# Fitting an antibody to a loop and two helices of an LTXXQ motif protein

A glycine-rich loop offers a binder little besides backbone, while helices that mix greasy and charged side chains ask for close packing without stranding a charge away from water. The site considered here, on an LTXXQ motif family protein from Methylobacter, poses both problems to an antibody Fv.

Target sequence: MRTSKLATALFLSLFIPIANAEDMAFLLNSTPTERAASQTRFMKTKLNLSQDEVTKIQEINREYAEKIEPVLKGSGISFLKMRDIKAILEQKDDALRSVLTPGQFDVYTNAKDELKQTLQQDLEHRSPL

Starting Fv: VH: QVQLQESGPGLVKPSETLSLTCTVSGFSISSNDWHWVRQAPGKGLEWLGVITSSGRTVYNTPFTSRLTISVDTSKNQFSLKLSSVTAADTAVYYCARNSSSYLDHWGQGTLVTVSS VL: EIVLTQSPDFQSVTPKEKVTITCRASQSVYRFLHWYQQKPDQSPKLLIKHASTLESGIPSRFSGSGSGTDFTLTINSLEAEDAATYYCQQDFSHPVTFGQGTKLEIK

The site comprises the target's Gly74 to Ile77 loop, the helix from Ser78 to Asp84, and a mostly helical stretch from Ala19 to Asn29. Antibody residues are labelled VH or VL, and unlabelled residues belong to the target. Numbering runs sequentially along each chain, not by an antibody convention. All structures and effects described here are computed, not measured. Each variant is compared with the parent sequence, the best design up to that point.

## 1. VL D91V

With VL D91V, predicted binding is reduced, and the mutation is dropped. In CDR-L3, VL Asp91 lies against Ile77 and Ser78, hydrogen bonds to the side chain and backbone of Ser78, and pairs its backbone with that of Phe79. The variant has no reliable placement on the target, plausibly because valine's side chain cannot accept hydrogen bonds.

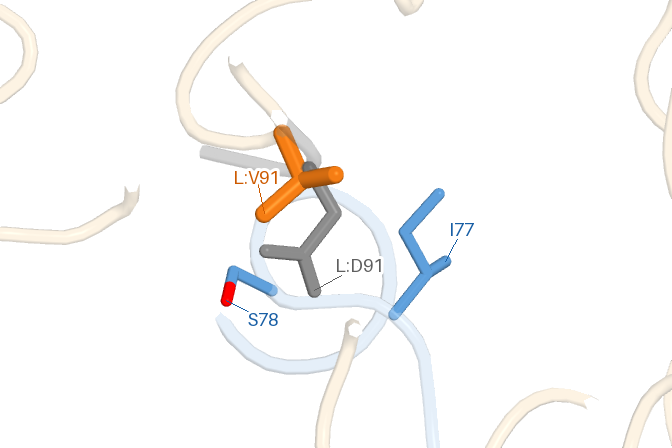
VL D91V beside Ile77 and Ser78, with the old side chain gray, the new one orange and target residues blue. Each close-up shows one of several predicted models, with close polar atoms joined by dashes; the description keeps to bonds found in a majority of the models.

## 2. VH S101Q

VH S101Q leaves predicted binding essentially unchanged, so serine stays. VH Ser101, in CDR-H3, only grazes Gly76 and Ser78, whereas the longer glutamine hydrogen bonds to Ser78. That bond may merely repay the cost of ordering a flexible side chain and stripping away its water.

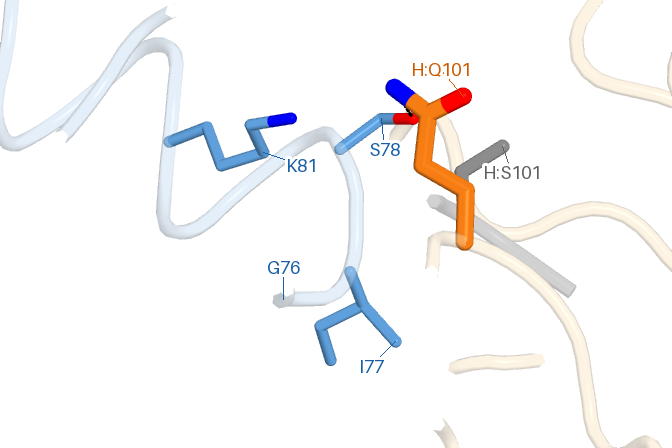
VH S101Q with target Gly76, Ile77, Ser78 and Lys81.

## 3. VH S100D

The VH S100D variant is predicted to bind more tightly and becomes the parent sequence. This CDR-H3 position trades a backbone hydrogen bond with Gly76 for a salt bridge with Lys81. Its neighbours adjust: VH Asn98 gives up packing on Gly76 and switches its hydrogen bond from the Ile77 backbone to the Gly76 backbone, while VH Ser101 gains bonds to Gly76 and Ser78. Both the charge pairing and the rearranged network may contribute.

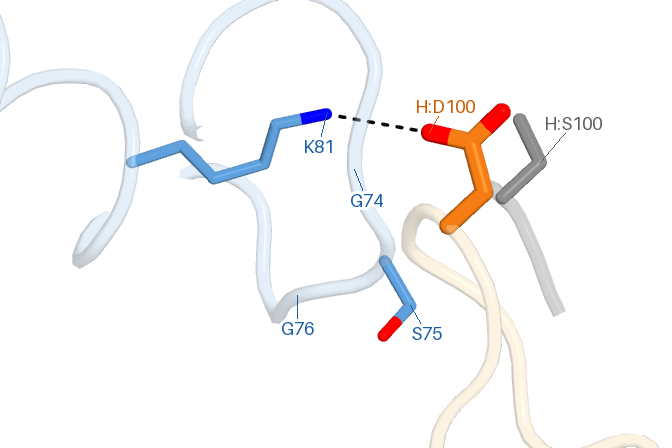
VH S100D with target Gly74, Ser75, Gly76 and Lys81.

## 4. VH D33Q

VH D33Q, in CDR-H1, reduces predicted binding and is not kept. VH Asp33 makes only marginal contact with Gly76 and Ile77, and the variant's position on the target is uncertain, so the contacts do not explain the loss.

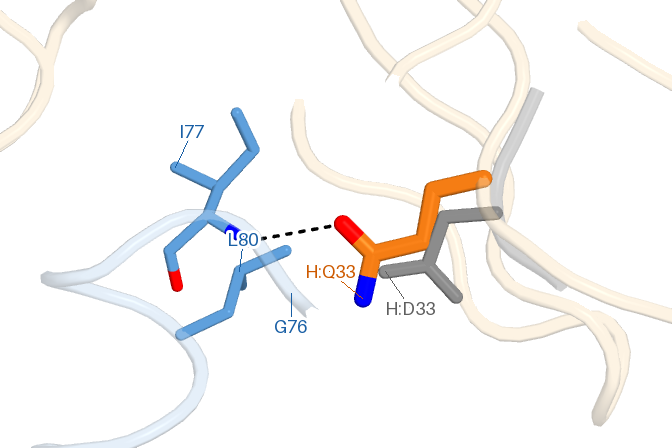
VH D33Q near target Gly76, Ile77 and Leu80.

## 5. VH S101D with VL S93F and H94P

Together, VH S101D, VL S93F and VL H94P improve predicted binding, and all three are carried forward. VH Asp101 retains the hydrogen bond to Ser78, loses the backbone bond to Gly76 and now rests against Ile77. In CDR-L3, VL Phe93 brushes Phe79 as serine did, and VL Pro94 takes over histidine's packing on that ring.

The Fv also shifts. VH Ser99 gains a backbone hydrogen bond to Ser75, VL Ser28 bonds to Glu22, and VL Tyr30 meets Ala21. In exchange, VH Val58 leaves Leu80, VH Asn98 loses its Gly76 bond, and VL Asp91 packs less against Ser78. No single mutation can take the credit.

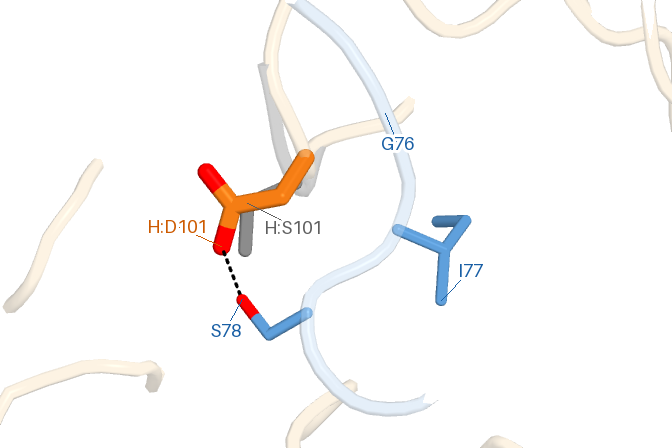
VH S101D with target Gly76, Ile77 and Ser78, the old binder superimposed on the new pose.

## 6. VH Y102V

The VH Y102V variant is predicted to bind more weakly and is set aside. Neither residue at this CDR-H3 position touches the target consistently. Elsewhere, hydrogen bonds from VH Ser99 to Ser75 and from VL Asp91 to the Ser78 side chain disappear, although VH Val50 gains contact with Ile77 and VH Asp101 bonds to the Ser78 backbone. The tyrosine may support the binding loops from behind.

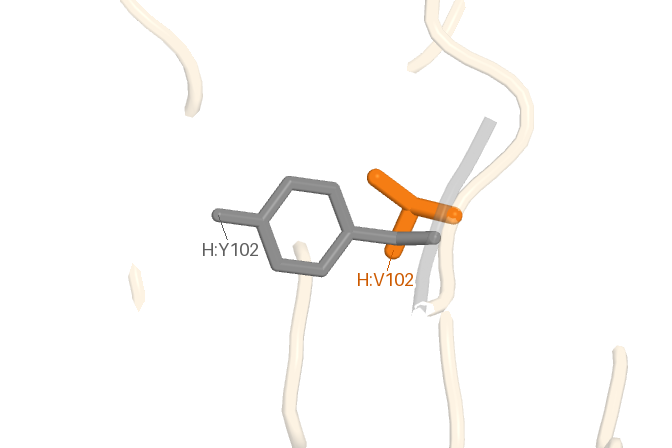
VH Y102V, with no target residue close enough to be drawn.

## 7. VH V58I with VL P94H and V96I

Combining VH V58I, VL P94H and VL V96I greatly reduces predicted binding, and the parent sequence stands. Locally, contact grows: VH Ile58 in CDR-H2 reaches Leu80 as well as Phe79, VL His94 stays on Phe79, and VL Ile96 presses on Ile77 and Phe79 where valine only skimmed the latter. However, the Fv moves, VL Ser28 loses Glu22, and VL Tyr30 leaves Ala21 and Ala25 for Ile16. The combined bulk around Phe79 may lever CDR-L1 off the other helix.

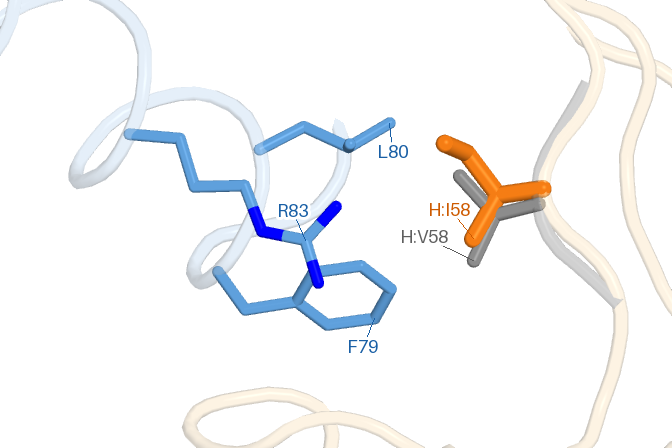
VH V58I with target Phe79, Leu80 and Arg83, the old binder superimposed on the new pose.

## 8. VH D33Q

In the current parent sequence, VH D33Q again reduces predicted binding and is discarded. Where aspartate hardly reaches the loop, glutamine packs against Gly76 and hydrogen bonds to the Ile77 backbone, but VH Ser99 loses its bond to Ser75. The longer side chain may disturb the fit of CDR-H3, or the lost charge may matter.

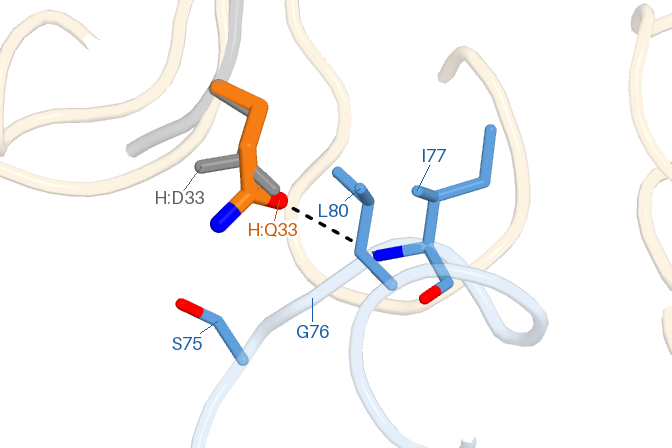
VH D33Q with target Ser75, Gly76, Ile77 and Leu80, the old binder superimposed on the new pose.

## 9. VL S28Y

Predicted binding is about the same with VL S28Y, which is not adopted. In CDR-L1, serine's hydrogen bond to Glu22 gives way to tyrosine packing against Ala21 and Glu22, apparently an even trade.

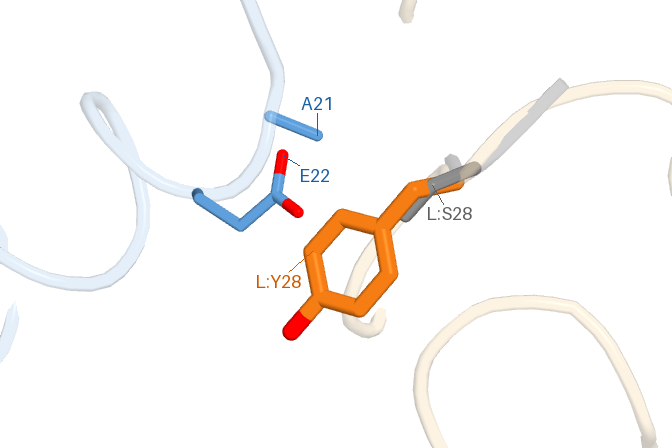
VL S28Y beside target Ala21 and Glu22.

## 10. VH D100Q with VL D91R and V96I

The variant carrying VH D100Q, VL D91R and VL V96I is predicted to bind far more weakly and is rejected. It yields no dependable complex. In the parent sequence, VH Asp100 now only grazes the loop and Lys81, and VL Val96 lightly touches Phe79, while VL Asp91 still bonds to Ser78 and Phe79. Placing a long cation in that network is a likely culprit, consistent with VL D91V, but the three effects cannot be separated.

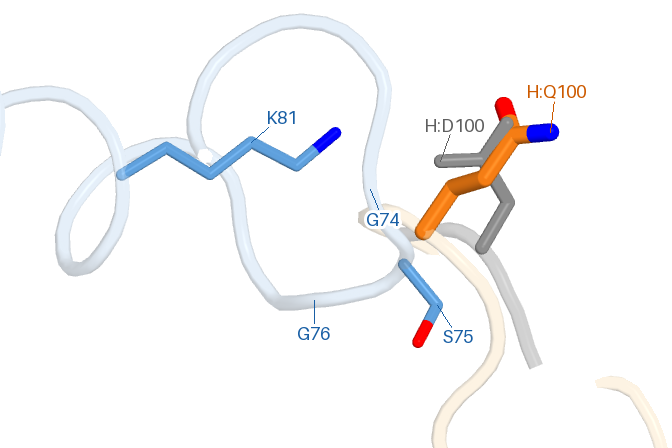
VH D100Q with target Gly74, Ser75, Gly76 and Lys81, the variant superimposed on the earlier design's pose.

## 11. VL Y30I

VL Y30I weakens predicted binding, so tyrosine remains. In CDR-L1, VL Tyr30 lies on Ala21 and Ala25. Isoleucine instead contacts Ala21 and Met24, and the bond from VL Ser28 to Glu22 is lost. A broad ring probably covers this alanine-lined helix face better than a branched chain does.

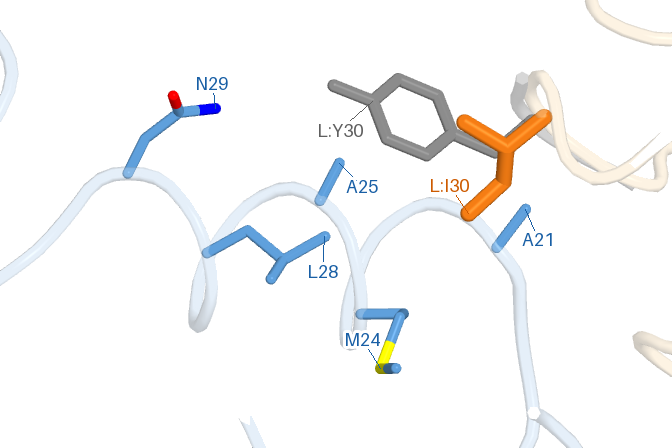
VL Y30I with target Ala21, Met24, Ala25, Leu28 and Asn29.

## 12. VL F92L

Predicted binding improves with VL F92L, which joins the parent sequence. In CDR-L3, phenylalanine touches Asn20, Ala21, Met24 and Met82, whereas leucine keeps only Ala21 and Met82. VL Phe93 picks up Asn20, while VL Ser28 loses Glu22 and VL Tyr30 loses Ala21. A smaller hydrophobic residue may sit more comfortably between the helices, even though it touches less.

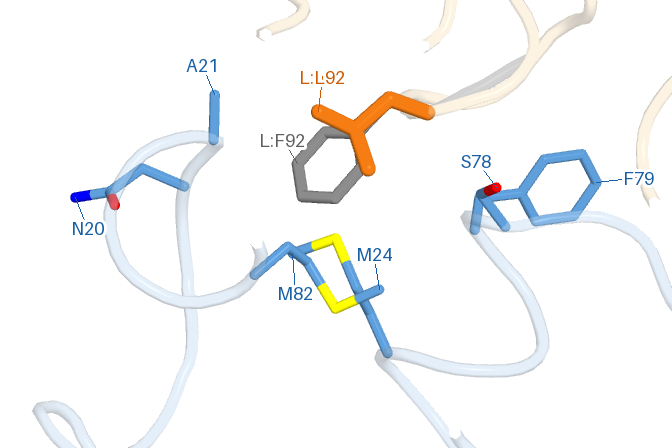
VL F92L among target Asn20, Ala21, Met24 and Met82.

## 13. VH D100T

VH D100T sharply reduces predicted binding, and aspartate is retained. VH Asp100 has only glancing contact with the loop and Lys81, while threonine forms a backbone hydrogen bond with Gly76, as the original serine did. The Fv shifts, however: VL Tyr30 abandons Ala25 and Asn29 for Ile18, VL Phe32 loses Leu28, and VH Arg56 approaches the like-charged Arg83. A negative charge near Lys81 may help orient the Fv even without a steady salt bridge.

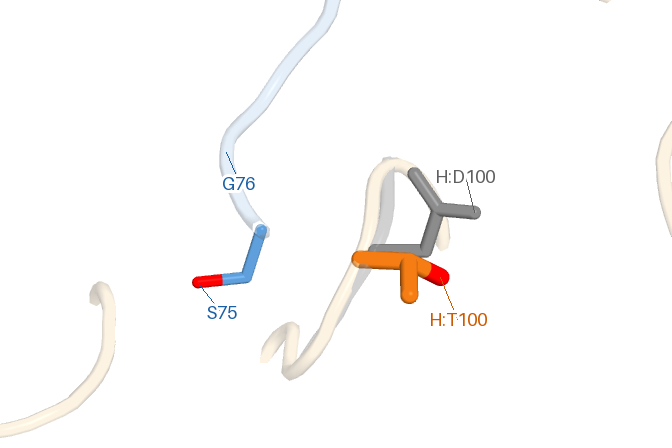
VH D100T with target Ser75 and Gly76, the old binder superimposed on the new pose.

## 14. VL F32T

With VL F32T, the Fv is predicted to bind more weakly, and the mutation is dropped. VL Phe32, in CDR-L1, spans both helices by touching Met24, Leu28 and Ser78, whereas threonine scarcely reaches Ser78. New contacts from VH Val58 to Leu80 and VL Tyr30 to Ala21 apparently cannot replace that bridge.

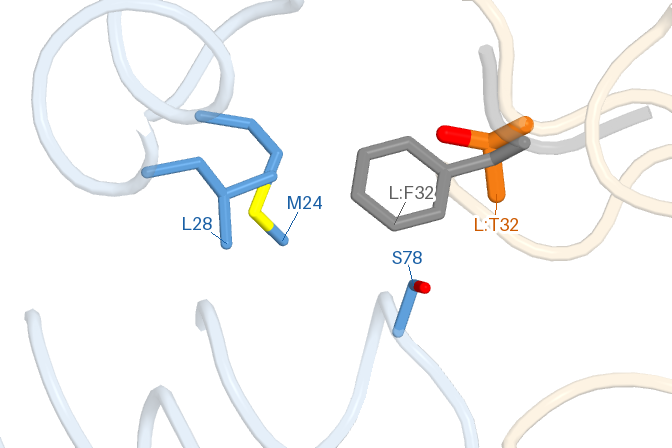
VL F32T with target Met24, Leu28 and Ser78.

## 15. VL P94S

VL P94S makes no appreciable difference to predicted binding, so proline stays. Both residues sit against Phe79, suggesting that a small side chain suffices here without proline's rigidity.

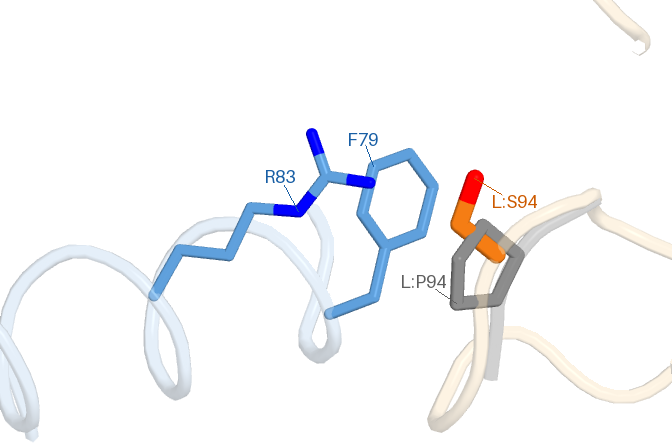
VL P94S near target Phe79 and Arg83.

## 16. VL V29I

After VL V29I, predicted binding is effectively unchanged, and the parent sequence is kept. Either side chain at this CDR-L1 position just brushes Ala21, and added packing of VL Asp91 against Ser78 brings no evident benefit.

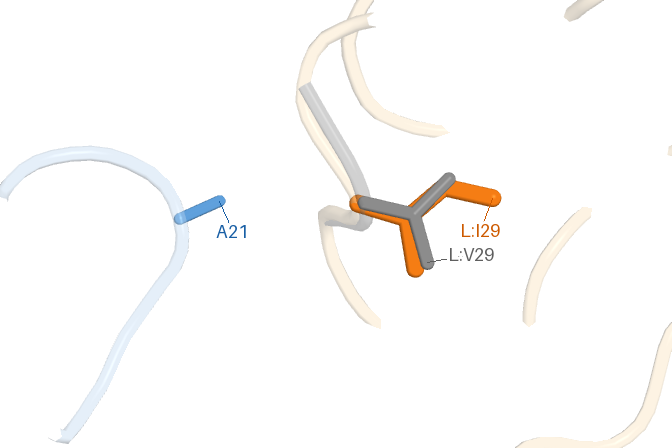
VL V29I beside target Ala21.

## The resulting design

The best design is variant 12, which carries VH S100D and S101D with VL F92L, S93F and H94P. It is predicted to bind far more tightly than the starting Fv, and its interface is modelled with confidence.

Final Fv: VH: QVQLQESGPGLVKPSETLSLTCTVSGFSISSNDWHWVRQAPGKGLEWLGVITSSGRTVYNTPFTSRLTISVDTSKNQFSLKLSSVTAADTAVYYCARNSDDYLDHWGQGTLVTVSS VL: EIVLTQSPDFQSVTPKEKVTITCRASQSVYRFLHWYQQKPDQSPKLLIKHASTLESGIPSRFSGSGSGTDFTLTINSLEAEDAATYYCQQDLFPPVTFGQGTKLEIK

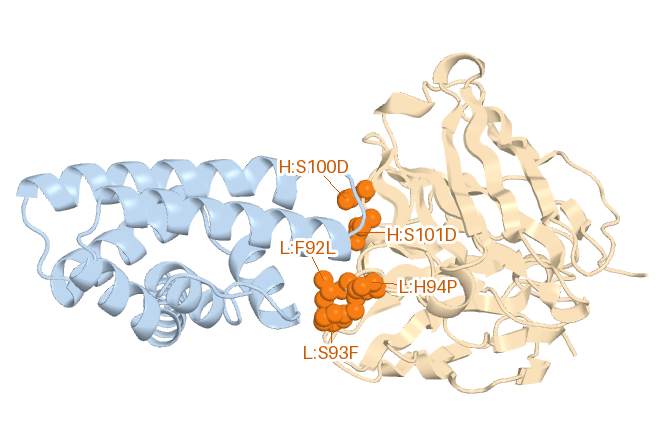
The whole final complex, with the target pale blue, the binder pale orange and side chains that differ from the start as orange spheres.

## What this target wants from a binder

Around the target's loop and Ser78, the predictions favor short acidic side chains. VL Asp91 and VH Asp101 hydrogen bond to Ser78 and join VH His35 and VH Asn98 around Ile77, although the benefit of VH Asp101 is never isolated. VH Asp100 is favored near Lys81 despite its light contact. The VH Ser99 backbone holds Ser75, and VH Arg56 pairs with Asp84.

Across the helices, the predictions favor aromatic rings at VL 30 and VL 32, and leucine over phenylalanine at VL 92. Phe79 is surrounded by compact residues: VH Val58, VL Val96 and proline or serine at VL 94.

They disfavor replacing the aspartates at VL 91, VH 100 or VH 33, shrinking VH Tyr102 to valine, and enlarging several residues around Phe79 at once. An added local contact is worth little in these predictions if it unsettles the fit across the loop and both helices.